# Nanobody recognition of a long-chain-fatty-acid ligase

The target is long-chain-fatty-acid ligase 1, isoform X1, from Malacalcyonacea, possibly a single domain of it.

Target sequence: MSSDLNLAGICGVGIRNGTLNIIGRKKSIFKLSQGEYVAPDKIENIYIKSPYVAQAFVHGDGLKSCIVGIIVPDEEILMGWATENSLSKTFNELCHNEHVKDMILKDIVARGKEAKLASFEQVKNIKLHSELFSVENGLLTPTLKSKRLTVQKRFAKELHQLLI

Starting nanobody, numbered sequentially like the target: QVQLVESGGGLVQSGDSLRLSCTASGRTSGIFSMGWYRQAPGKRRELVADIITDSDIIYADSVKGRFTISRDNTKDTVYLQMNSLKPEDTAVYYCNALNEADDEEYWGKGTQVTVSS

In silico complex, binder last:
Amino acid sequence: MSSDLNLAGICGVGIRNGTLNIIGRKKSIFKLSQGEYVAPDKIENIYIKSPYVAQAFVHGDGLKSCIVGIIVPDEEILMGWATENSLSKTFNELCHNEHVKDMILKDIVARGKEAKLASFEQVKNIKLHSELFSVENGLLTPTLKSKRLTVQKRFAKELHQLLI
Amino acid sequence: QVQLVESGGGLVQSGDSLRLSCTASGRTSGIFSMGWYRQAPGKRRELVADIITDSDIIYADSVKGRFTISRDNTKDTVYLQMNSLKPEDTAVYYCNALNEADDEEYWGKGTQVTVSS
């Protein structure tokens, strides 16, 4: 009974521009079908270094060989990008645009390469989501950490579709 | 902190119906979702159905159209109506709940469903 990681205790938060809270007794780690271990908090903290990313949630399934993500884009940055690219779209419409998704995916993969993430530690696909995770909508703890099981259940259909 | 008690299992014949129920007790105010999983001998536990709200329900493909999940939040109870049962539905059925307050899953002890041909 000694395999838990709860004694490490400390992790950062995946909220860009937010208060950094280092609270945690356990880290979420999952195992992919090929036996590789993935620490989603590590990957999320790397991806929020992208200027386009306000929040990142990384998910994997033990029956799959890859991981996927939910990205809440930074609204101000993305709307600025849209203006520079002559796109007259709302933030929500941009979050459903495949070219916007591909641009952000490319950028976060670049952040992962800079941080030397292995190929199995990089998301293969993402969904853009226009609403921030918050304490108010039940997706964050009061210490601003993602409620991973709650998020997974809330987005179960989307995550399943991404992992096909 | 949350206890789940299943009932309604049994031995039935192919084509029959059964209704499972599961009642949660303890710290139930934060229960976000309730659902049913099943495990046949020698197989992995698999999702059967999960419900958050009446409009947010997931079914396994193998049970769509035959099984119906419903939830009574005033009694902290989830039901699984199983129609047109097949021998392949034979398994131990486990109740599951996710409590969003602690972001933890809770499991019942399971109830046996056996469908004979």

Every structure and binding outcome described here is a computational prediction rather than a measurement.

## The CDR3 loop

The first mutant changes asparagine 99 to aspartate in CDR3 of the starting design, which serves as the template. Asn99 makes no consistent contact with the target. The binder bearing this mutation is predicted to underperform the template by a wide margin. It cannot be placed reliably on the target, and no lost contact explains why. The added charge may disturb the shape of the loop.

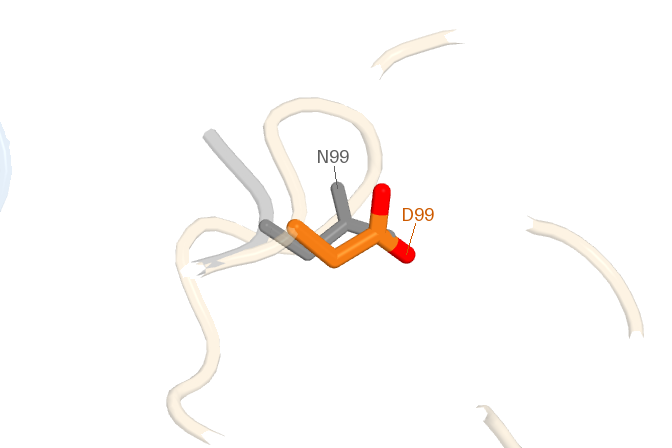
Asparagine 99 to aspartate, laid onto the template's pose with no target residue close enough to draw; close-ups show old side chains in gray, new ones in orange and target residues in blue. Here and below, any dashes link polar atoms that lie close in one sampled model; the text goes by what most predictions agree on, which may be fewer bonds.

The next mutation is aspartate 103 to glutamine. Asp103 rests against the target's Lys147 and Leu149 and hydrogen-bonds to the backbone of Arg148, Leu149 and Thr150, as well as to the Thr150 side chain. Predicted engagement of the target wanes sharply, and no dependable binding mode emerges. These backbone groups lie at the start of a helix, where a short, negative side chain is a natural cap. Glutamine is probably ill suited in both length and charge.

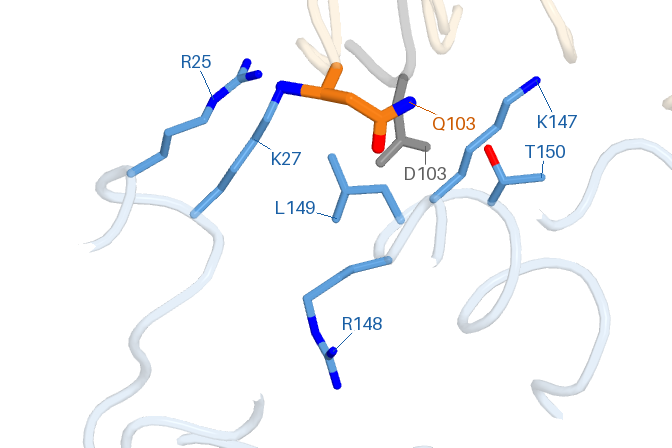
Aspartate 103 to glutamine, with target Arg25, Lys27 and Lys147 through Thr150.

Leucine 98 to serine alters a side chain that lies against the target's Leu149, Thr150 and Lys153. In the model, this mutant binds far less strongly than the template. Its position on the target is uncertain, plausibly because a small polar residue cannot cover Leu149 and the hydrocarbon stem of Lys153.

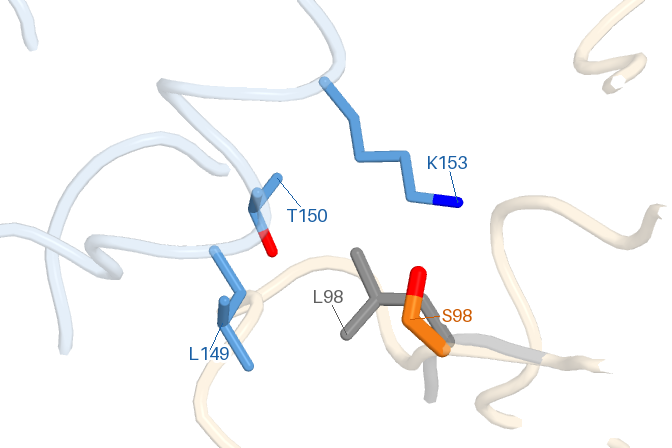
Leucine 98 to serine, laid onto the template's pose, with target Leu149, Thr150 and Lys153.

## CDR1 and CDR2

In CDR1, phenylalanine 32 to leucine replaces a ring that leans on the target's Arg154. The mutation seems to help predicted binding greatly, and the mutant becomes the template. Leu32 still touches Arg154, but the binder shifts on the target. The smaller side chain may permit a better overall fit.

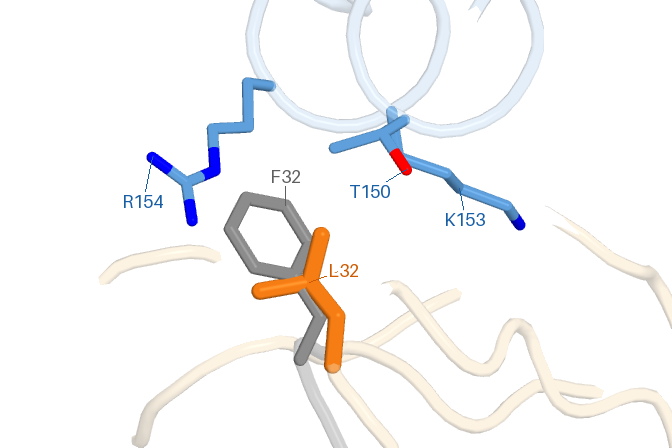
Phenylalanine 32 to leucine, with target Thr150, Lys153 and Arg154.

Threonine 53 to glycine removes a CDR2 side chain that has no lasting contact with the target. The mutant is computed to engage the target more strongly than the template does, and it is carried forward. Gly53 makes no lasting contact either, so any explanation is indirect. Glycine may let the loop adopt a more comfortable backbone conformation.

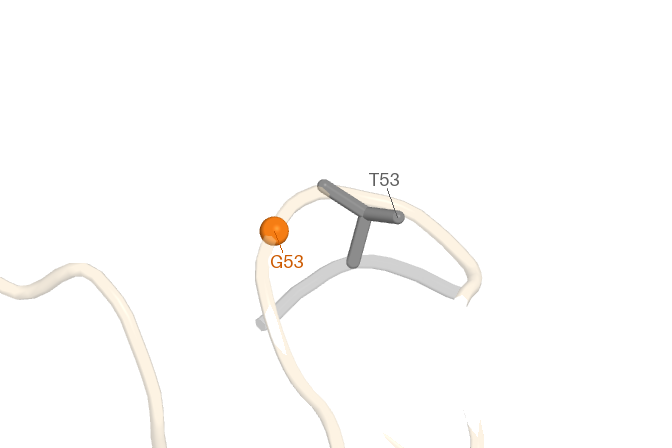
Threonine 53 to glycine, with no target residue close enough to draw.

## Along the target helix from Arg148 to His160

Glutamate 100 to alanine falls in CDR3. In the current template, Glu100 forms a backbone hydrogen bond with the target's Lys147, touches Thr150 and makes a salt bridge with Arg154. Carrying alanine, the binder is expected to attach less firmly. Ala100 keeps the Lys147 and Thr150 contacts but loses the salt bridge, and the binder's framework Arg44 also loses a hydrogen bond to the backbone of target Gly62. Either loss could contribute, which leaves the worth of the salt bridge itself uncertain.

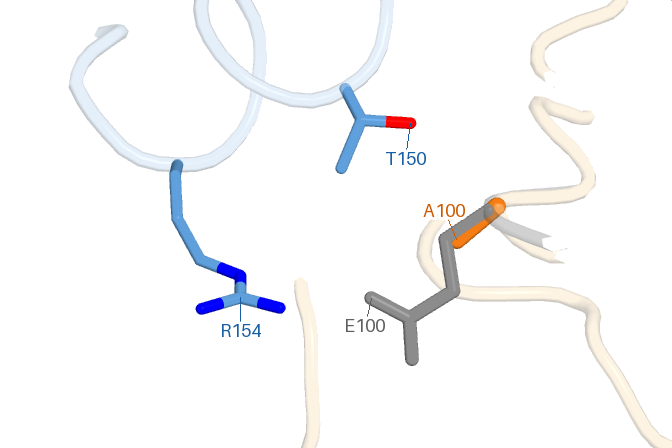
Glutamate 100 to alanine, with target Thr150 and Arg154.

The next mutant combines isoleucine 58 to leucine with leucine 98 to valine. Ile58, in CDR2, rests on the target's Lys157, while Leu98 covers Leu149, Thr150 and Lys153. The double mutant is predicted to outperform the template and takes its place. Leu58 now meets Ala156 and His160, and Val98 retains Leu149 and Lys153. The binder's Leu32 gains contact with target Thr150 and Lys153, and its framework Tyr37 hydrogen-bonds to Lys153. The helix appears to sit more snugly against the binder, although neither mutation can be credited alone.

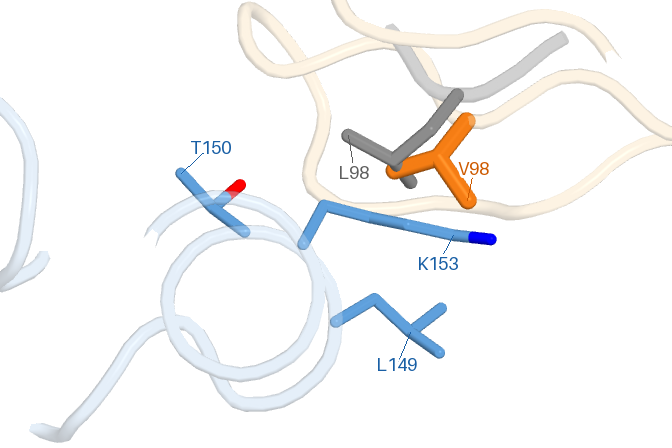
Leucine 98 to valine, one of the paired mutations, with target Leu149, Thr150 and Lys153.

Glutamate 100 to tyrosine is made with Glu100 still touching the target's Lys147, Thr150 and Arg154. Modelled engagement weakens, and the template is retained. Tyr100 preserves only the backbone hydrogen bond to Lys147. The ring finds no partner of its own and may be awkward to accommodate here.

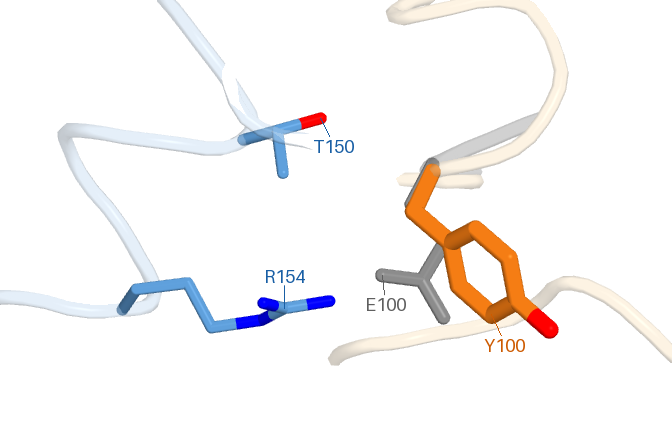
Glutamate 100 to tyrosine, with target Thr150 and Arg154.

Serine 55 to aspartate is paired with valine 98 to leucine. Ser55, in CDR2, has no regular target partner, whereas Val98 contacts the target's Leu149 and Lys153. This mutant is predicted to bind less strongly than the template. Asp55 gains no partner and Leu98 touches the same residues as valine, but the binder's Leu32 loses Thr150 and Lys153. Binder Arg44 also moves away from the like-charged target Lys31, evidently without making up the deficit. The longer leucine may hold CDR1 off the helix, though an effect of Asp55 cannot be excluded.

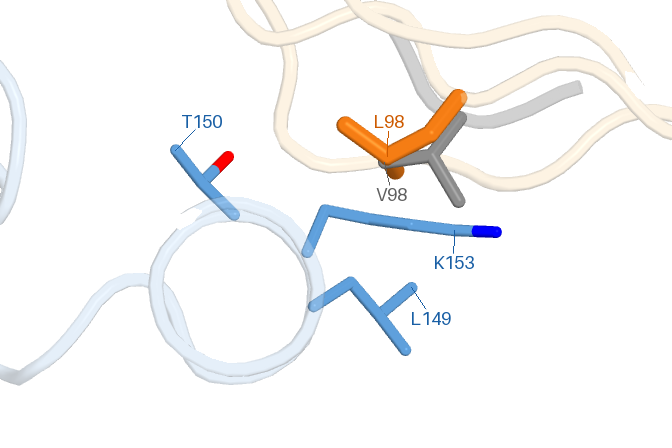
Valine 98 to leucine, one of the paired mutations, with target Leu149, Thr150 and Lys153.

## The three loops and their target partners

Glycine 30 to serine affects a CDR1 position with no stable target contact. The mutation seems neutral for predicted binding, and the template stays. Ser30 also remains out of contact, suggesting that there is room for a small side chain but nothing for it to gain.

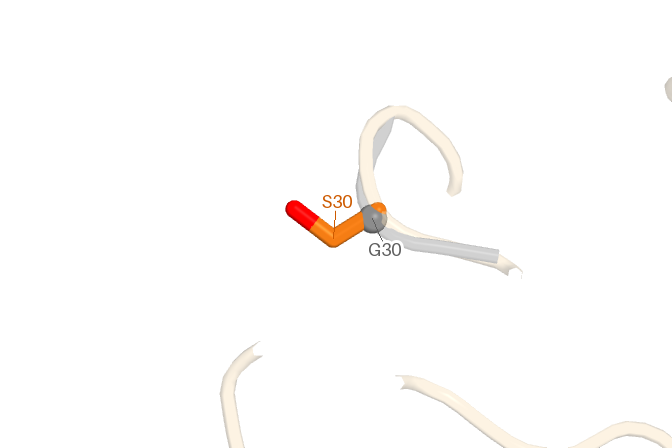
Glycine 30 to serine, with no target residue close enough to draw.

Tyrosine 59 to lysine is combined with aspartate 103 to leucine. Tyr59, in CDR2, makes no sustained contact, while Asp103 holds the target segment from Lys147 to Thr150. The mutant is computed to engage the target far more weakly than the template does, and no trustworthy complex is obtained. Leucine's side chain cannot accept hydrogen bonds from the helix, making it the likelier cause, but the effect of Lys59 is not separated from it.

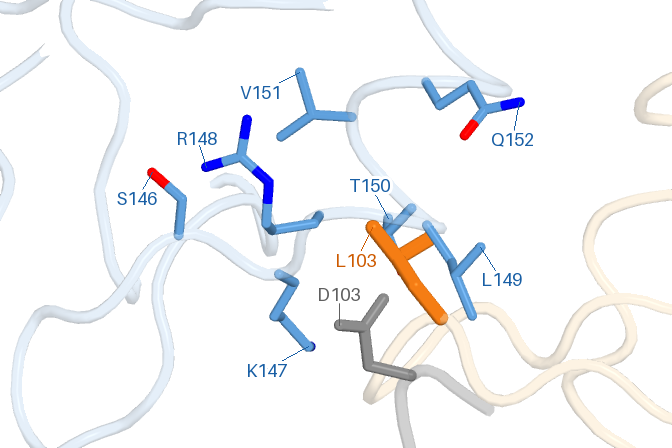
Aspartate 103 to leucine, laid onto the template's pose, with target Ser146 through Gln152.

Leucine 32 to arginine replaces the binder residue that now nestles against the target's Thr150 and Lys153. With arginine, the binder is expected to attach less firmly. Arg32 lies close to target Arg154, where the positive charges probably repel. The binder's Ile57 gains a backbone hydrogen bond with Lys157, but its Ile52 loses Lys153, and its Arg44 lets go of the target's Leu32 and Ser33. The disturbance thus reaches well beyond CDR1.

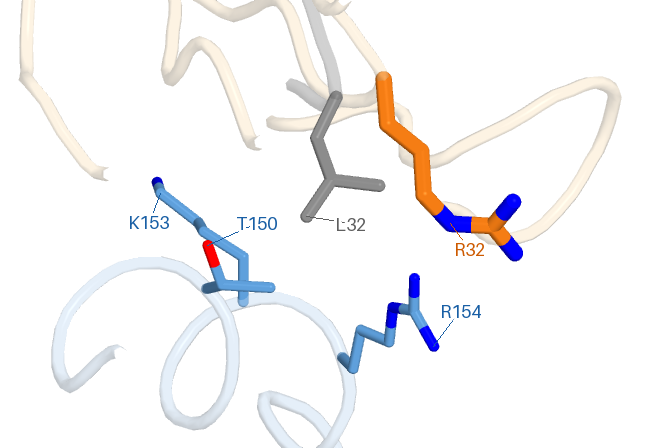
Binder leucine 32 to arginine, with target Thr150, Lys153 and Arg154.

Aspartate 103 to tyrosine again replaces the residue that hydrogen-bonds to the target's Arg148, Leu149 and Thr150. The binder bearing tyrosine is predicted to fall far short of the template and has no well-defined placement. Amide, aliphatic and aromatic replacements have now fared alike, which suggests that the start of the helix calls for a compact carboxylate.

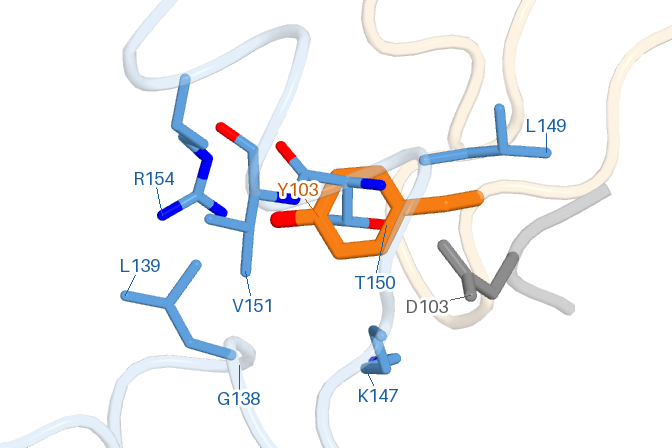
Aspartate 103 to tyrosine, laid onto the template's pose, with target residues including Lys147, Leu149, Thr150 and Arg154.

Glutamate 100 to alanine recurs, this time on the template containing Leu58 and Val98. Glu100 has the same target partners as before: Lys147, Thr150 and Arg154. Predicted engagement persists essentially unchanged, and the template keeps its glutamate. Ala100 retains only the backbone bond to Lys147, so the salt bridge appears dispensable in this setting. The improved packing elsewhere may cushion its loss.

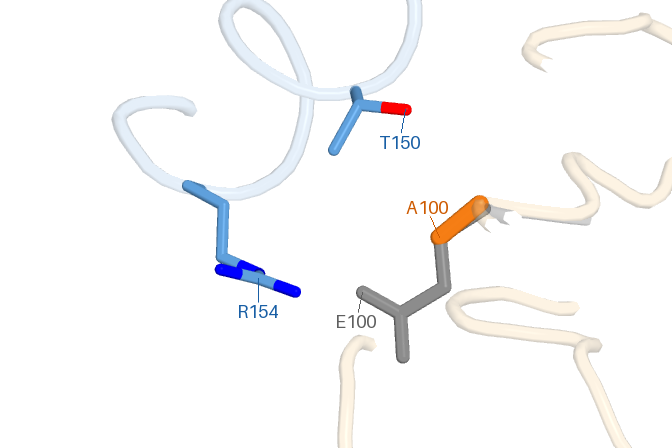
Glutamate 100 to alanine on the later template, with target Thr150 and Arg154.

## CDR2 near Lys153 and Lys157

Isoleucine 57 to glutamate changes a binder residue that only grazes the target's Lys157. In the model, the mutant binds about as strongly as the template and is not adopted. Glu57 likewise only brushes the lysine, and the opposite charges presumably stay too far apart or too exposed to matter.

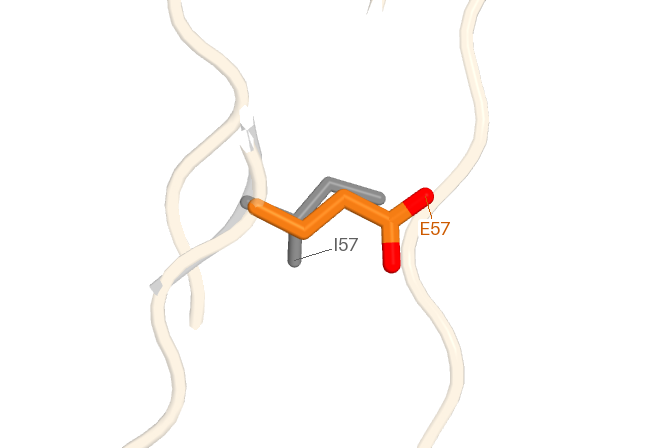
Isoleucine 57 to glutamate, with no target residue close enough to draw.

Aspartate 50 to asparagine neutralizes a binder side chain that forms a salt bridge with the target's Lys153. The mutation seems to hurt predicted binding severely. Asn50 hardly reaches the lysine, the binder's Leu32 loses it too, and binder Arg44 parts from target Leu32 and Ser33. Because asparagine is nearly the same size as aspartate, the charge is probably what secures Lys153 and the contacts around it.

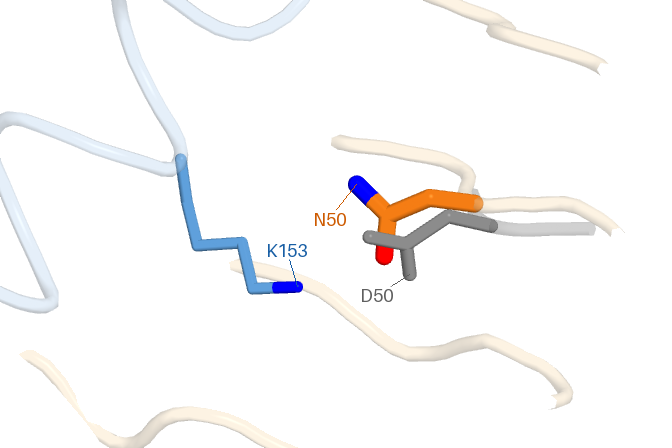
Aspartate 50 to asparagine, with target Lys153.

Isoleucine 57 to histidine returns to the binder position that skims the target's Lys157. The mutant is computed to engage the target about as strongly as the template does, and the template stands. His57 makes the same marginal contact, consistent with a peripheral site that tolerates varied chemistry.

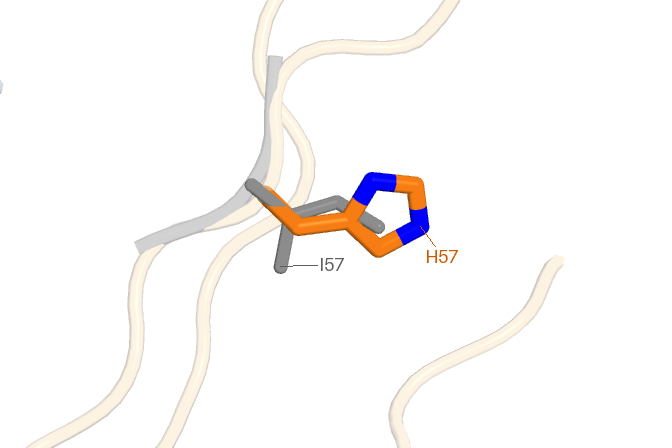
Isoleucine 57 to histidine, with no target residue close enough to draw.

## What the target asks of a binder

The best design carries phenylalanine 32 to leucine, threonine 53 to glycine, isoleucine 58 to leucine and leucine 98 to valine. It is predicted to bind far better than the starting nanobody, with a confidently modelled interface.

Its sequence is: QVQLVESGGGLVQSGDSLRLSCTASGRTSGILSMGWYRQAPGKRRELVADIIGDSDILYADSVKGRFTISRDNTKDTVYLQMNSLKPEDTAVYYCNAVNEADDEEYWGKGTQVTVSS

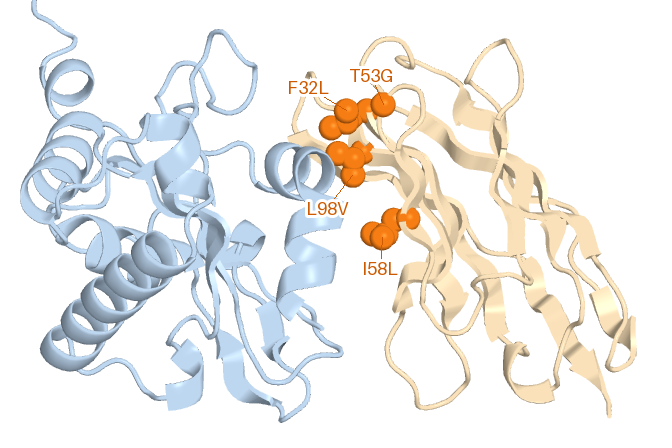
The whole final complex, with the target in pale blue, the binder in pale orange and side chains that differ from the start as orange spheres.

The predictions favor a binder that meets the positively charged helix from Arg148 to His160 with precisely placed acids. Binder Asp103 caps the start of the helix, and Asp50 pairs with target Lys153, which is also hydrogen-bonded by the binder's Tyr37 and flanked by its Leu32, Ser33, Ile52 and Val98.

Around these anchors, the predictions favor modest aliphatic side chains: leucine at binder position 32, and valine at 98 together with leucine at 58, the latter reaching target Ala156 and His160. Glycine is preferred to threonine at 53 despite making no contact. Glutamate is a reasonable choice at 100, although its salt bridge matters less consistently, and positions 30 and 57 tolerate the changes tried. The binder's Arg44 meets the target around Leu32 and Gly62, its Glu104 pairs with Lys27 and its Glu105 touches Leu149, but none of these is tested by mutation.

The predictions argue against replacing either anchoring aspartate, placing a positive charge at binder position 32 beside target Arg154, or introducing serine at 98, aspartate at 99 or tyrosine at 100.